Biochemist: What are we starting with, and how does it sit?

The target is CTP synthetase from a Halobacteriales archaeon: MKIIFFGSGGDLSFSLSNQGFEIEEMPTSGDVYAPPADLILDADLLVITDTSDPTGILLCRELNPDIKTIVYSKDELSDFLRPQIDFALDPQLFPPDLVAEEISNLFS

The binder is an antibody Fv: VH: EVKLVESGGGLVAPGGSLKLSCAASGFDFSSFRMSWVRQTPEKRLEWVAYIRYKLEIKYYPDTVKGRFTISRDNAKNTLYLQMSSLKSEDTAIYYCIRTKSVDRYWGQGTTLTVSS VL: DVLMTQTPLSLPVSLGDQASISCRSSQTLRQGPDNSFLEWYLQKPGQSPKLLIYRHNRKASGVPDRFSGSGSGTDFTLKISRVEAEDLGVYYCFQSFFLPGTFGGGTKLEIK

In silico complex, binder last:
């Protein structure tokens, strides 16, 4: 079970790793071109904690249309990005260990 | 032990059709992304089809799109490549590939010859 | 499609020599620090290709220490520190960053 993170995974990434998920965090530096197709094709879940650049997110959904997509951020979603998201969760309302458990149940 | 055994190759006239099979064993076939790669007589390697596991998302390069169809039967642990409108440039050894992350396992190959 | 250019096309060596094979991609394969989606394969005569190196510099299981990969982004090198008879065959680089994955044209390593 592989999860791709756009943005910092923080405590959510730690909780998911403890649940046995394989985590791949995309770098936030400007020298990252795009997510590799090889990673996209094997991923089961996309978690977005940084919504500032939707380009990689859109590529992921083009190459893997079935990938579940969760935004875990307080940021407002653009109208263009909103249809691409299955769930949007506010970290202040949904702590990392609760979200990790829900994700684990979704894929059990 | 992981095994991928391709079969169904042979000699076909241009414009003809042929279906390749890849029998898989020794692993959970339904959990893996599968592909076909061909090697021409000039030793060039070309990825010609892939198929995802749980949902059958498929991809073809333009060189074979519309002529080749990849499919899988997870109950029979078998991958297929249906080829039609065959051309002489389709002559190659066709390999079945199992992919998981960075691990790619290649079968033995089966040979297709398209000759006039 | 991403063009993968290998040099040389043929590399004659003596046993015990160091060998060096180059691969250049038309686009960057870098996902992050020390992580480019470039693989090296060896196809021995009569066999299917076998993985040697993944993520540009990581050795696959069972690959001898004399093999090493290096490079970044667009320029990659496979080195063999001391060529043995079992190393002969055709070496291919492969990129898995872009769809479709694409191979280099191959480098034939020949012993004398």
């Amino acid at each position: 079970m592989k999860i791709i993170f756009f943005g910092s995974g923080g405590d959510l990434s730690f909780s998911l790793s403890n649940q046995g998920f394989e985590i791949e965090e995309m770098p936030t530096s400007g020298d990252v071109y795009a997510p590799p197709a090889d990673l996209i094709l094997d991923a089961d879940l996309l978690v977005i904690t940084d919504t500032s650049d939707p380009t990689g997110i859109l590529l992921c959904r083009e190459l893997n249309p079935d990938i579940k997509t969760i935004v875990y951020s307080k940021d407002e979603l653009s109208d263009f990005l909103r249809p691409q998201i299955d769930f949007a969760l506010d970290p202040q309302l949904f702590p990392p260990d609760l979200v990790a458990e829900e994700i684990s149940n979704l894929f059990s | 032990e992981v095994k991928l055994v391709e079969s169904g190759g042979g000699l076909v006239a241009p414009g003809g059709s042929l279906k390749l099979s890849c029998a898989a064993s020794g692993f959970d076939f339904s959990s893996f992304r599968m592909s076909w790669v061909r090697q021409t007589p000039e030793k060039r390697l070309e990825w010609v089809a892939y198929i995802r596991y749980k949902l059958e998302i498929k991809y073809y390069p333009d060189t074979v799109k519309g002529r080749f169809t990849i499919s899988r039967d997870n109950a029979k642990n078998t991958l297929y490549l249906q080829m039609s409108s065959l051309k002489s440039e389709d002559t190659a050894i066709y390999y079945c590939i199992r992919t998981k992350s960075v691990d790619r396992y290649w079968g033995q190959g089966t040979t297709l010859t398209v000759s006039s | 499609d991403v063009l993968m250019t290998q040099t040389p096309l043929s590399l004659p060596v003596s046993l015990g020599d160091q060998a060096s094979i180059s691969c250049r991609s038309s686009q960057t394969l870098r996902q992050g620090p020390d992580n480019s989606f470039l693989e090296w394969y060896l196809q021995k005569p009569g066999q299917s290709p076998k993985l040697l190196i993944y993520r540009h510099n990581r050795k696959a299981s069972g690959v001898p220490d004399r093999f090493s990969g290096s490079g970044s982004g667009t320029d990659f090198t496979l080195k063999i520190s001391r060529v043995e008879a079992e190393d002969l065959g055709v070496y291919y680089c492969f990129q898995s960053f872009f769809l479709p994955g694409t191979f280099g044209g191959g480098t034939k390593l020949e012993i004398k």

Structural biologist: Every structure and outcome here is computed, and none is confirmed by experiment. Numbering runs sequentially along each chain. I label binder residues heavy or light; unlabelled ones are the target's.

Heavy R33 and R104 form salt bridges with D38, and heavy R33 also pairs with D42. Heavy CDR2 spans L41, D44 and N64 to D66, while light CDR1 and CDR3 cover A34 to L39.

Biochemist: Heavy R104 pairs with D38, and light N35 grazes E24. True or false: heavy R104H/light N35Y is predicted to bind less well than the start.

Structural biologist: True, far less well. No reliable pose emerges. Histidine is shorter and mostly neutral, so losing the salt bridge may matter, though either change could be responsible.

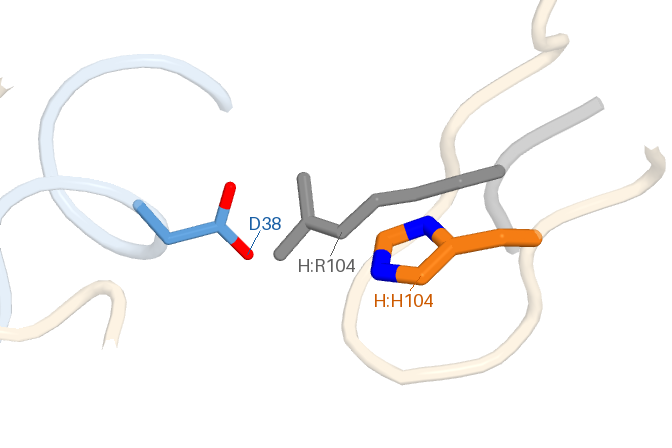
Heavy R104H beside target D38, with the old side chain gray, the new one orange and the target blue. Throughout, dashed lines are the polar contacts of just the one model drawn; the text goes by what most predictions agree on, which may be fewer bonds.

Biochemist: Heavy R33 bridges D38 and D42 and lies against L41; heavy L55 touches D66. Does heavy R33Y/L55P gain or lose affinity?

Structural biologist: It loses a great deal of predicted affinity, and its placement is uncertain. Tyrosine offers the aspartates no charge, and proline may distort the loop.

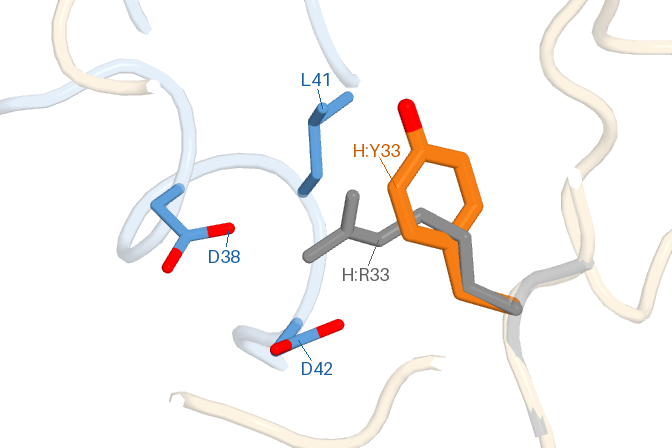
Heavy R33Y, laid onto the earlier design's pose, near target D38, L41 and D42.

Biochemist: Light Q31 touches P36, light R55 sits near the similarly charged K2, and light F97 covers A34 to P36, with a backbone bond to A37. Which way does light Q31Y/R55N/F97L move binding?

Structural biologist: Sharply downward in the prediction. Without a dependable pose, contacts cannot tell us why.

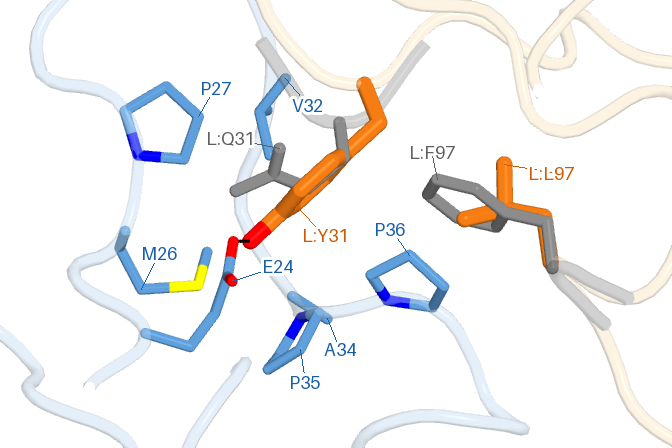
Light Q31Y/F97L near target M26, P27 and A34 to P36.

Biochemist: Heavy S101 hydrogen-bonds to K2 and, through its backbone, D42. What would you expect from heavy S101T/light Q31F, which also replaces the glutamine on P36?

Structural biologist: Expect much stronger binding. Light F31 spreads across M26, P27, V32, P35, P36 and L39. Heavy T101 gives up K2 but packs against D38 and L39 and adds a hydrogen bond to D42. Covering that nonpolar patch with a ring probably helps, although the threonine may contribute too. This becomes the current lead.

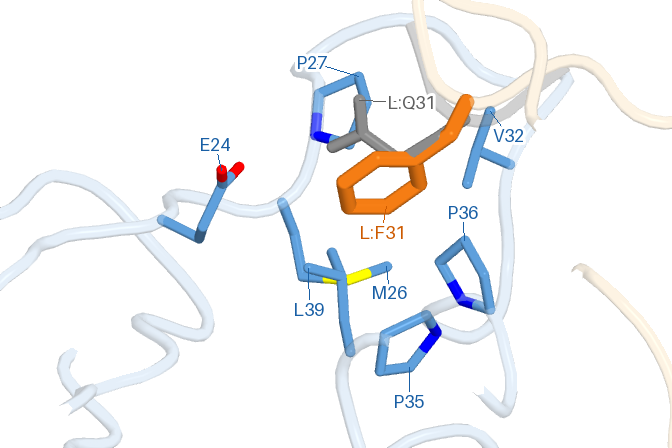
Light Q31F among target M26, P27, V32, P35, P36 and L39.

Biochemist: Consider heavy R33Y/light F37Y. The arginine holds D38 and D42, and the phenylalanine rests on P36, D38 and L39. Does this raise, lower or preserve binding?

Structural biologist: It lowers predicted binding. Heavy Y33 hydrogen-bonds to D38 but cannot form salt bridges, and light Y37 loses L39. A neutral ring seems a poor substitute for arginine between acids, though both changes may cost something.

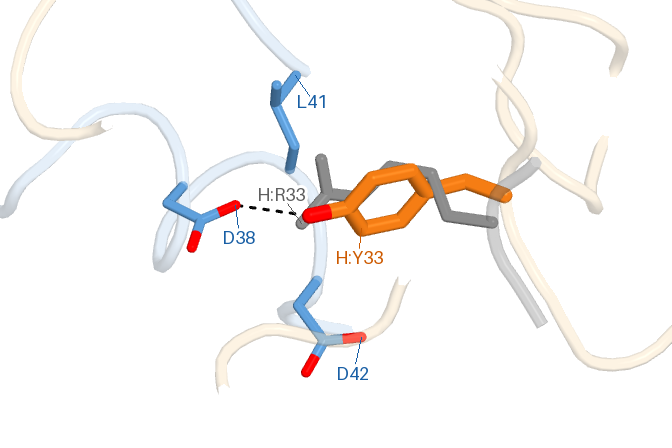
Heavy R33Y beside target D38, L41 and D42.

Biochemist: Heavy R52 bonds to D44, N64 and the L41 backbone. Light G32 skims P27 and V32, and light G101 has no lasting contact. I wonder whether heavy R52T/light G32K/G101F makes a weaker binder.

Structural biologist: Stronger, in fact, by prediction. Light K32 forms a salt bridge with E24, bonds to the E25 backbone and leans on P27. Light F101 packs against A37 and D38. Heavy T52 merely brushes L41, so the side chains replacing the glycines plausibly outweigh the arginine's lost bonds. All three changes carry forward in the current lead.

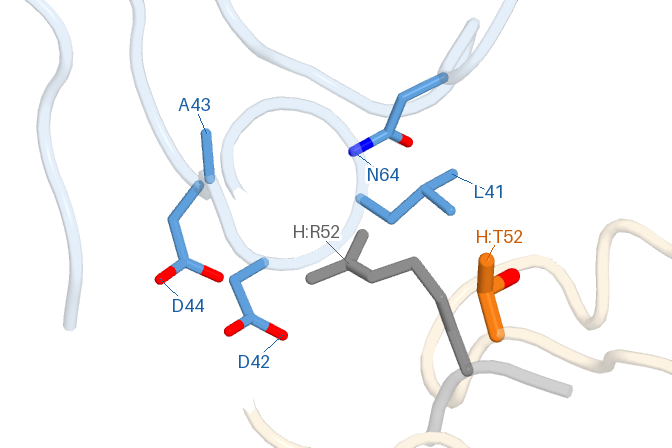
Heavy R52T near target L41, D44 and N64.

Biochemist: Heavy Y50 touches L41, heavy I57 touches P65, and light F101 lies on A37 and D38. True or false: heavy Y50H/I57V/light F101M no longer binds as well as the current lead.

Structural biologist: False; it is predicted to bind about as well. Heavy H50 and V57 keep the same partners, light M101 retains D38, and heavy T52 picks up a hydrogen bond to D66. These positions appear to allow some latitude. The current lead stays.

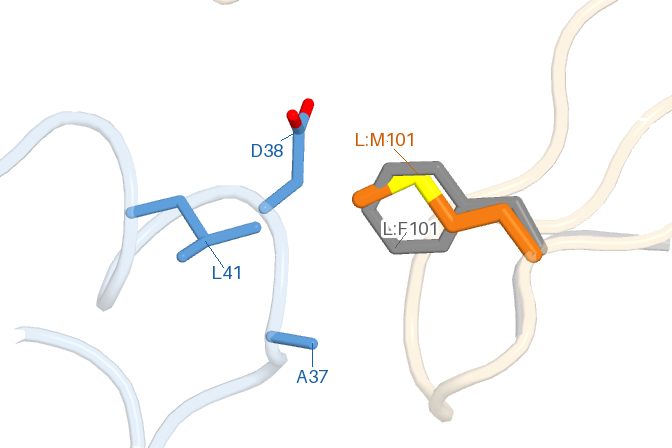
Light F101M near target A37, D38 and L41.

Biochemist: Light S96 bonds to D38 through both side chain and backbone. Light F97 touches P36 and bonds backbone to backbone with A37. Does light S96I/F97S gain or lose affinity?

Structural biologist: Neither; predicted affinity is roughly conserved, and we keep the current lead. Both backbone bonds survive, and light S97 adds a bond to the P35 backbone. Main-chain pairing can persist when side chains change, which may explain the tolerance.

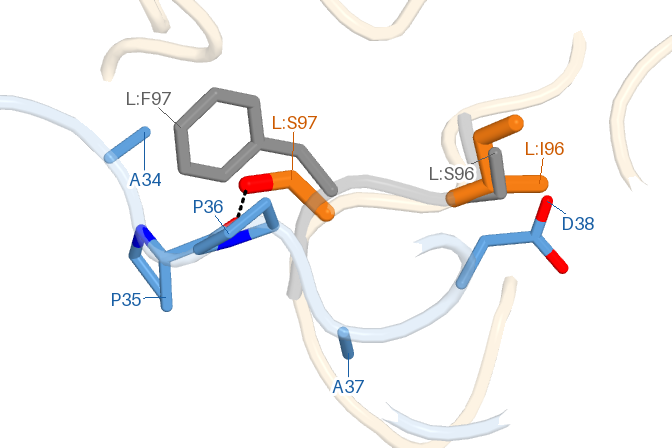
Light S96I/F97S along target A34 to D38.

Biochemist: Light F31 covers the patch from E24 to L39, and light F37 meets P36, D38 and L39. In what direction does light F31L/F37L move binding?

Structural biologist: Downward, as modelled. Light L31 loses M26 and V32, and light L37 loses D38. Leucine is still hydrophobic but probably covers too little surface at one or both positions.

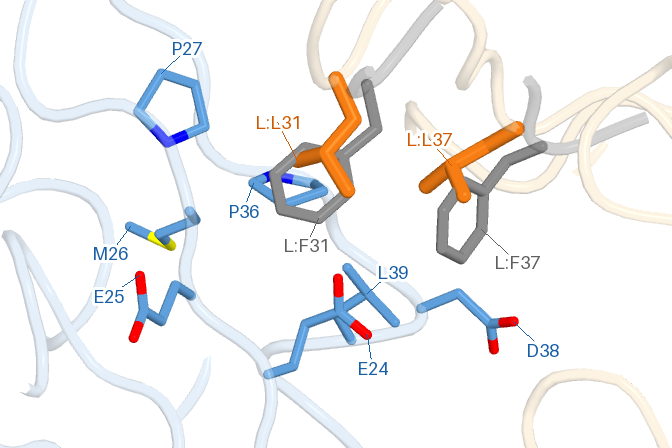
Light F31L/F37L near target M26, P27, P36, D38 and L39.

Biochemist: What would you expect from heavy R33F/light F31Y, replacing the arginine on D38 and D42 and the ring on the nonpolar patch?

Structural biologist: Expect much weaker binding. Heavy F33 keeps only L41. Light Y31 retains most of its packing and bonds to E24 and the E25 backbone, so I mainly suspect the lost salt bridges.

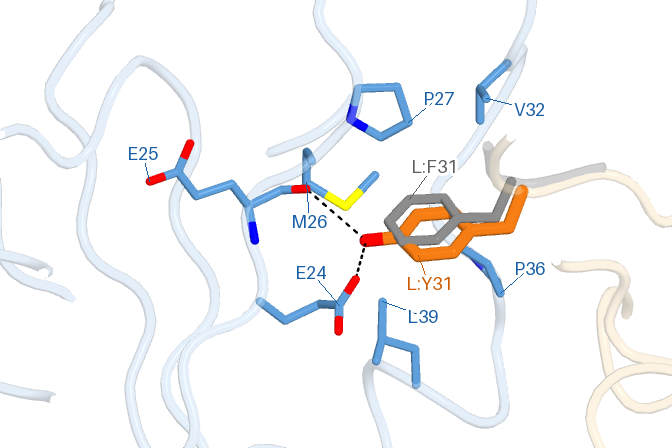
Light F31Y near target E24, E25, M26, P27 and P36.

Biochemist: Consider heavy Y53L/R104A, where the tyrosine hydrogen-bonds to D44 and the arginine pairs with D38. Is binding raised, lowered or preserved?

Structural biologist: Lowered, in the prediction. Heavy L53 only grazes D66, and heavy A104 makes no consistent contact. Heavy R33, heavy T101 and light S96 also each lose a hydrogen bond, suggesting that the polar network around the aspartates loosens.

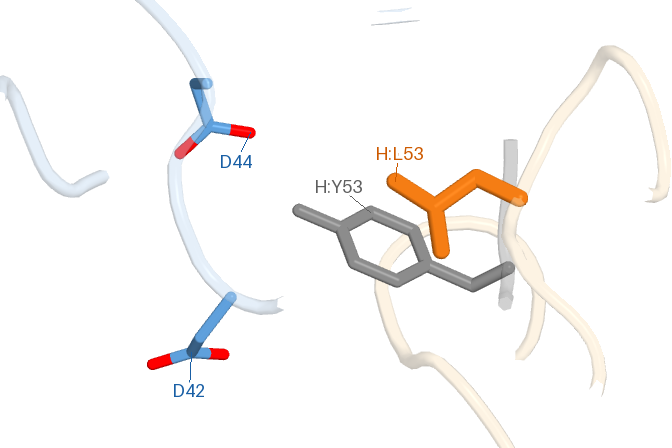
Heavy Y53L near target D42 and D44.

Biochemist: Heavy Y53R/light F31D replaces that same partner of D44 and the ring over M26, P27 and V32. Is it a weaker binder?

Structural biologist: Yes, it is predicted to be weaker. Heavy R53 forms a salt bridge with D44, but light D31 packs only on P36 and puts a negative charge near E24. Lost coverage and repulsion likely outweigh the new pairing.

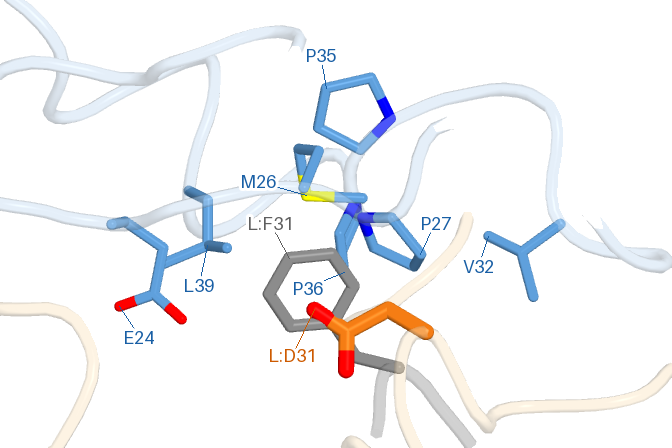
Light F31D near target E24, M26, P27, V32 and P36.

Biochemist: Heavy I57 touches P65, light K32 holds E24, E25 and P27, and light F37 meets P36, D38 and L39. True or false: heavy I57L/light K32R/F37W falls behind the current lead.

Structural biologist: False; computed binding is about level, so the current lead stands. Each replacement keeps its predecessor's partners, presumably because it preserves the aliphatic, basic or aromatic character.

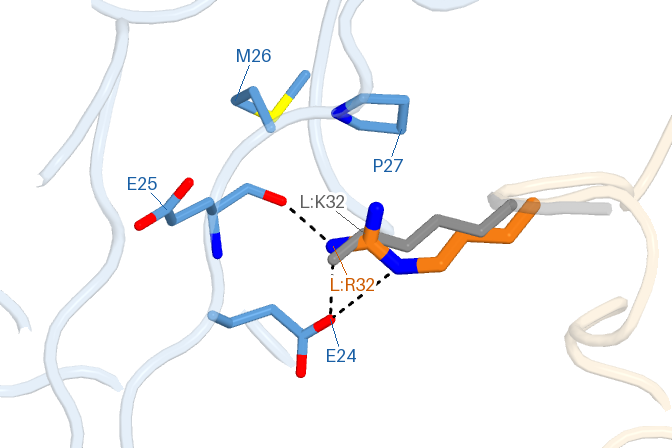
Light K32R beside target E24, E25 and P27.

Biochemist: Heavy T52 brushes L41, light F31 covers the nonpolar patch, and light F97 meets P36 and the A37 backbone. Does heavy T52F/light F31Y/F97I gain or lose affinity?

Structural biologist: It loses predicted affinity. Yet heavy F52 packs on L41 and N64, light Y31 covers the patch and bonds to E24, and light I97 keeps the same partners. Light L99 slips off A37, but the contacts offer no clear explanation.

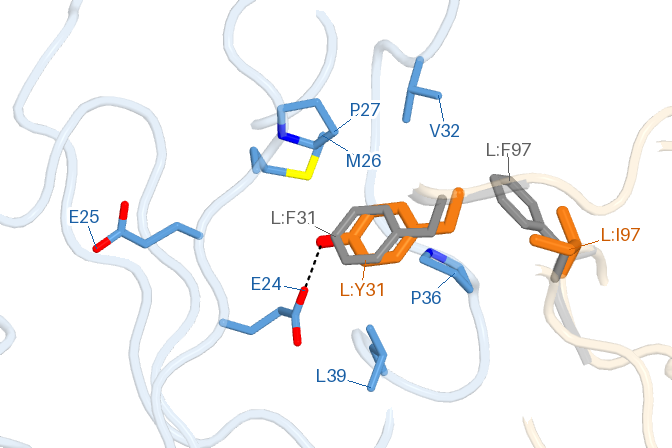
Light F31Y/F97I near target E24, M26, P27, V32 and P36.

Biochemist: Heavy Y50 rests on L41, and light F31 reaches from E24 to L39. Where does heavy Y50F/light F31V take binding?

Structural biologist: Downward, by computation. Heavy F50 still meets L41, whereas light V31 reaches only M26 and P36. Valine is probably too small for this patch.

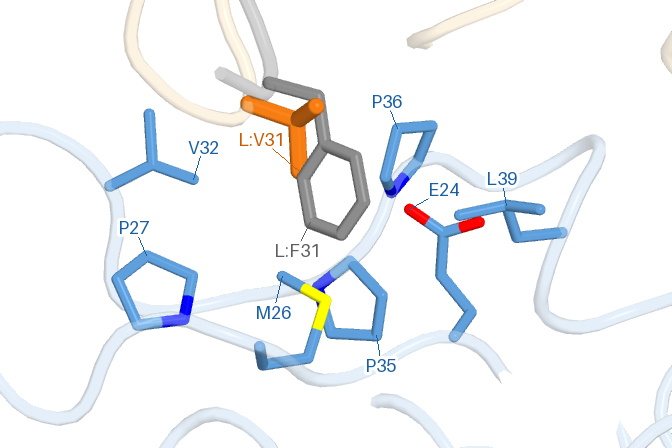
Light F31V near target M26, P27, V32 and P36.

Biochemist: What would you expect from light F31K/S96K, replacing that ring and the serine bonded to D38?

Structural biologist: Expect far weaker binding, with no trustworthy pose. One lysine may put charge on a nonpolar surface and the other may crowd D38, but those are inferences.

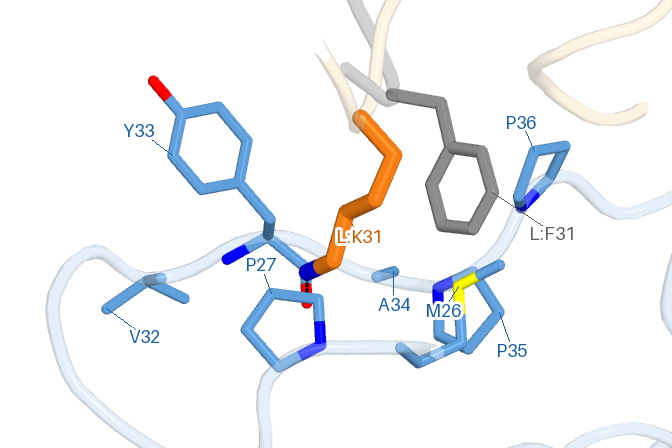
Light F31K near target M26, P27, V32, P35 and P36.

Biochemist: Which design comes out best overall?

Structural biologist: The one carrying heavy R52T/S101T and light Q31F/G32K/G101F. It has a confidently modelled interface and is predicted to bind far better than the start.

Its sequence is: VH: EVKLVESGGGLVAPGGSLKLSCAASGFDFSSFRMSWVRQTPEKRLEWVAYITYKLEIKYYPDTVKGRFTISRDNAKNTLYLQMSSLKSEDTAIYYCIRTKTVDRYWGQGTTLTVSS VL: DVLMTQTPLSLPVSLGDQASISCRSSQTLRFKPDNSFLEWYLQKPGQSPKLLIYRHNRKASGVPDRFSGSGSGTDFTLKISRVEAEDLGVYYCFQSFFLPFTFGGGTKLEIK

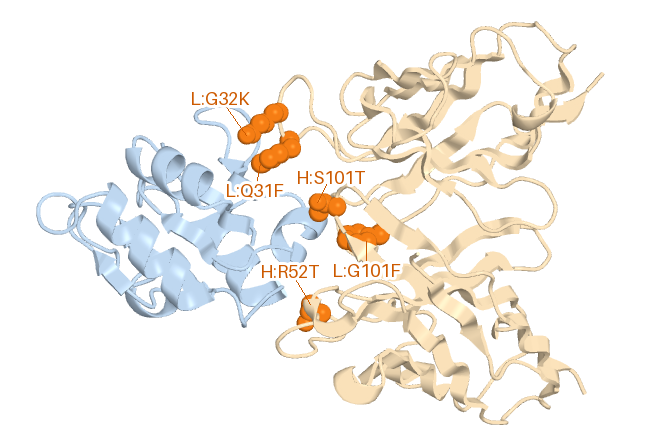
The final complex, with the target pale blue, the binder pale orange and the side chains that differ from the start as orange spheres.

Biochemist: So what does this target want from a binder?

Structural biologist: The predictions favor positive charge facing its acids and broad rings on its nonpolar surface, though changes always come in groups, so individual credit is inferred. Keep arginine at heavy 33 and 104 for D38 and D42, threonine at heavy 101 beside D42, and lysine or arginine at light 32 for E24. Phenylalanine at light 31 suits the patch around M26, P27, V32 and P36, with phenylalanine or tryptophan alongside at light 37. Light 101 accepts phenylalanine or methionine against D38, and light 96 and 97 should keep their backbone pairing with D38 and A37.

Heavy 50 and 57 appear more forgiving. The predictions discourage neutralizing the central arginines or putting smaller or charged residues at light 31. Even tyrosine there appears only in variants that fare worse, a reminder that extra contacts need not mean better predicted binding.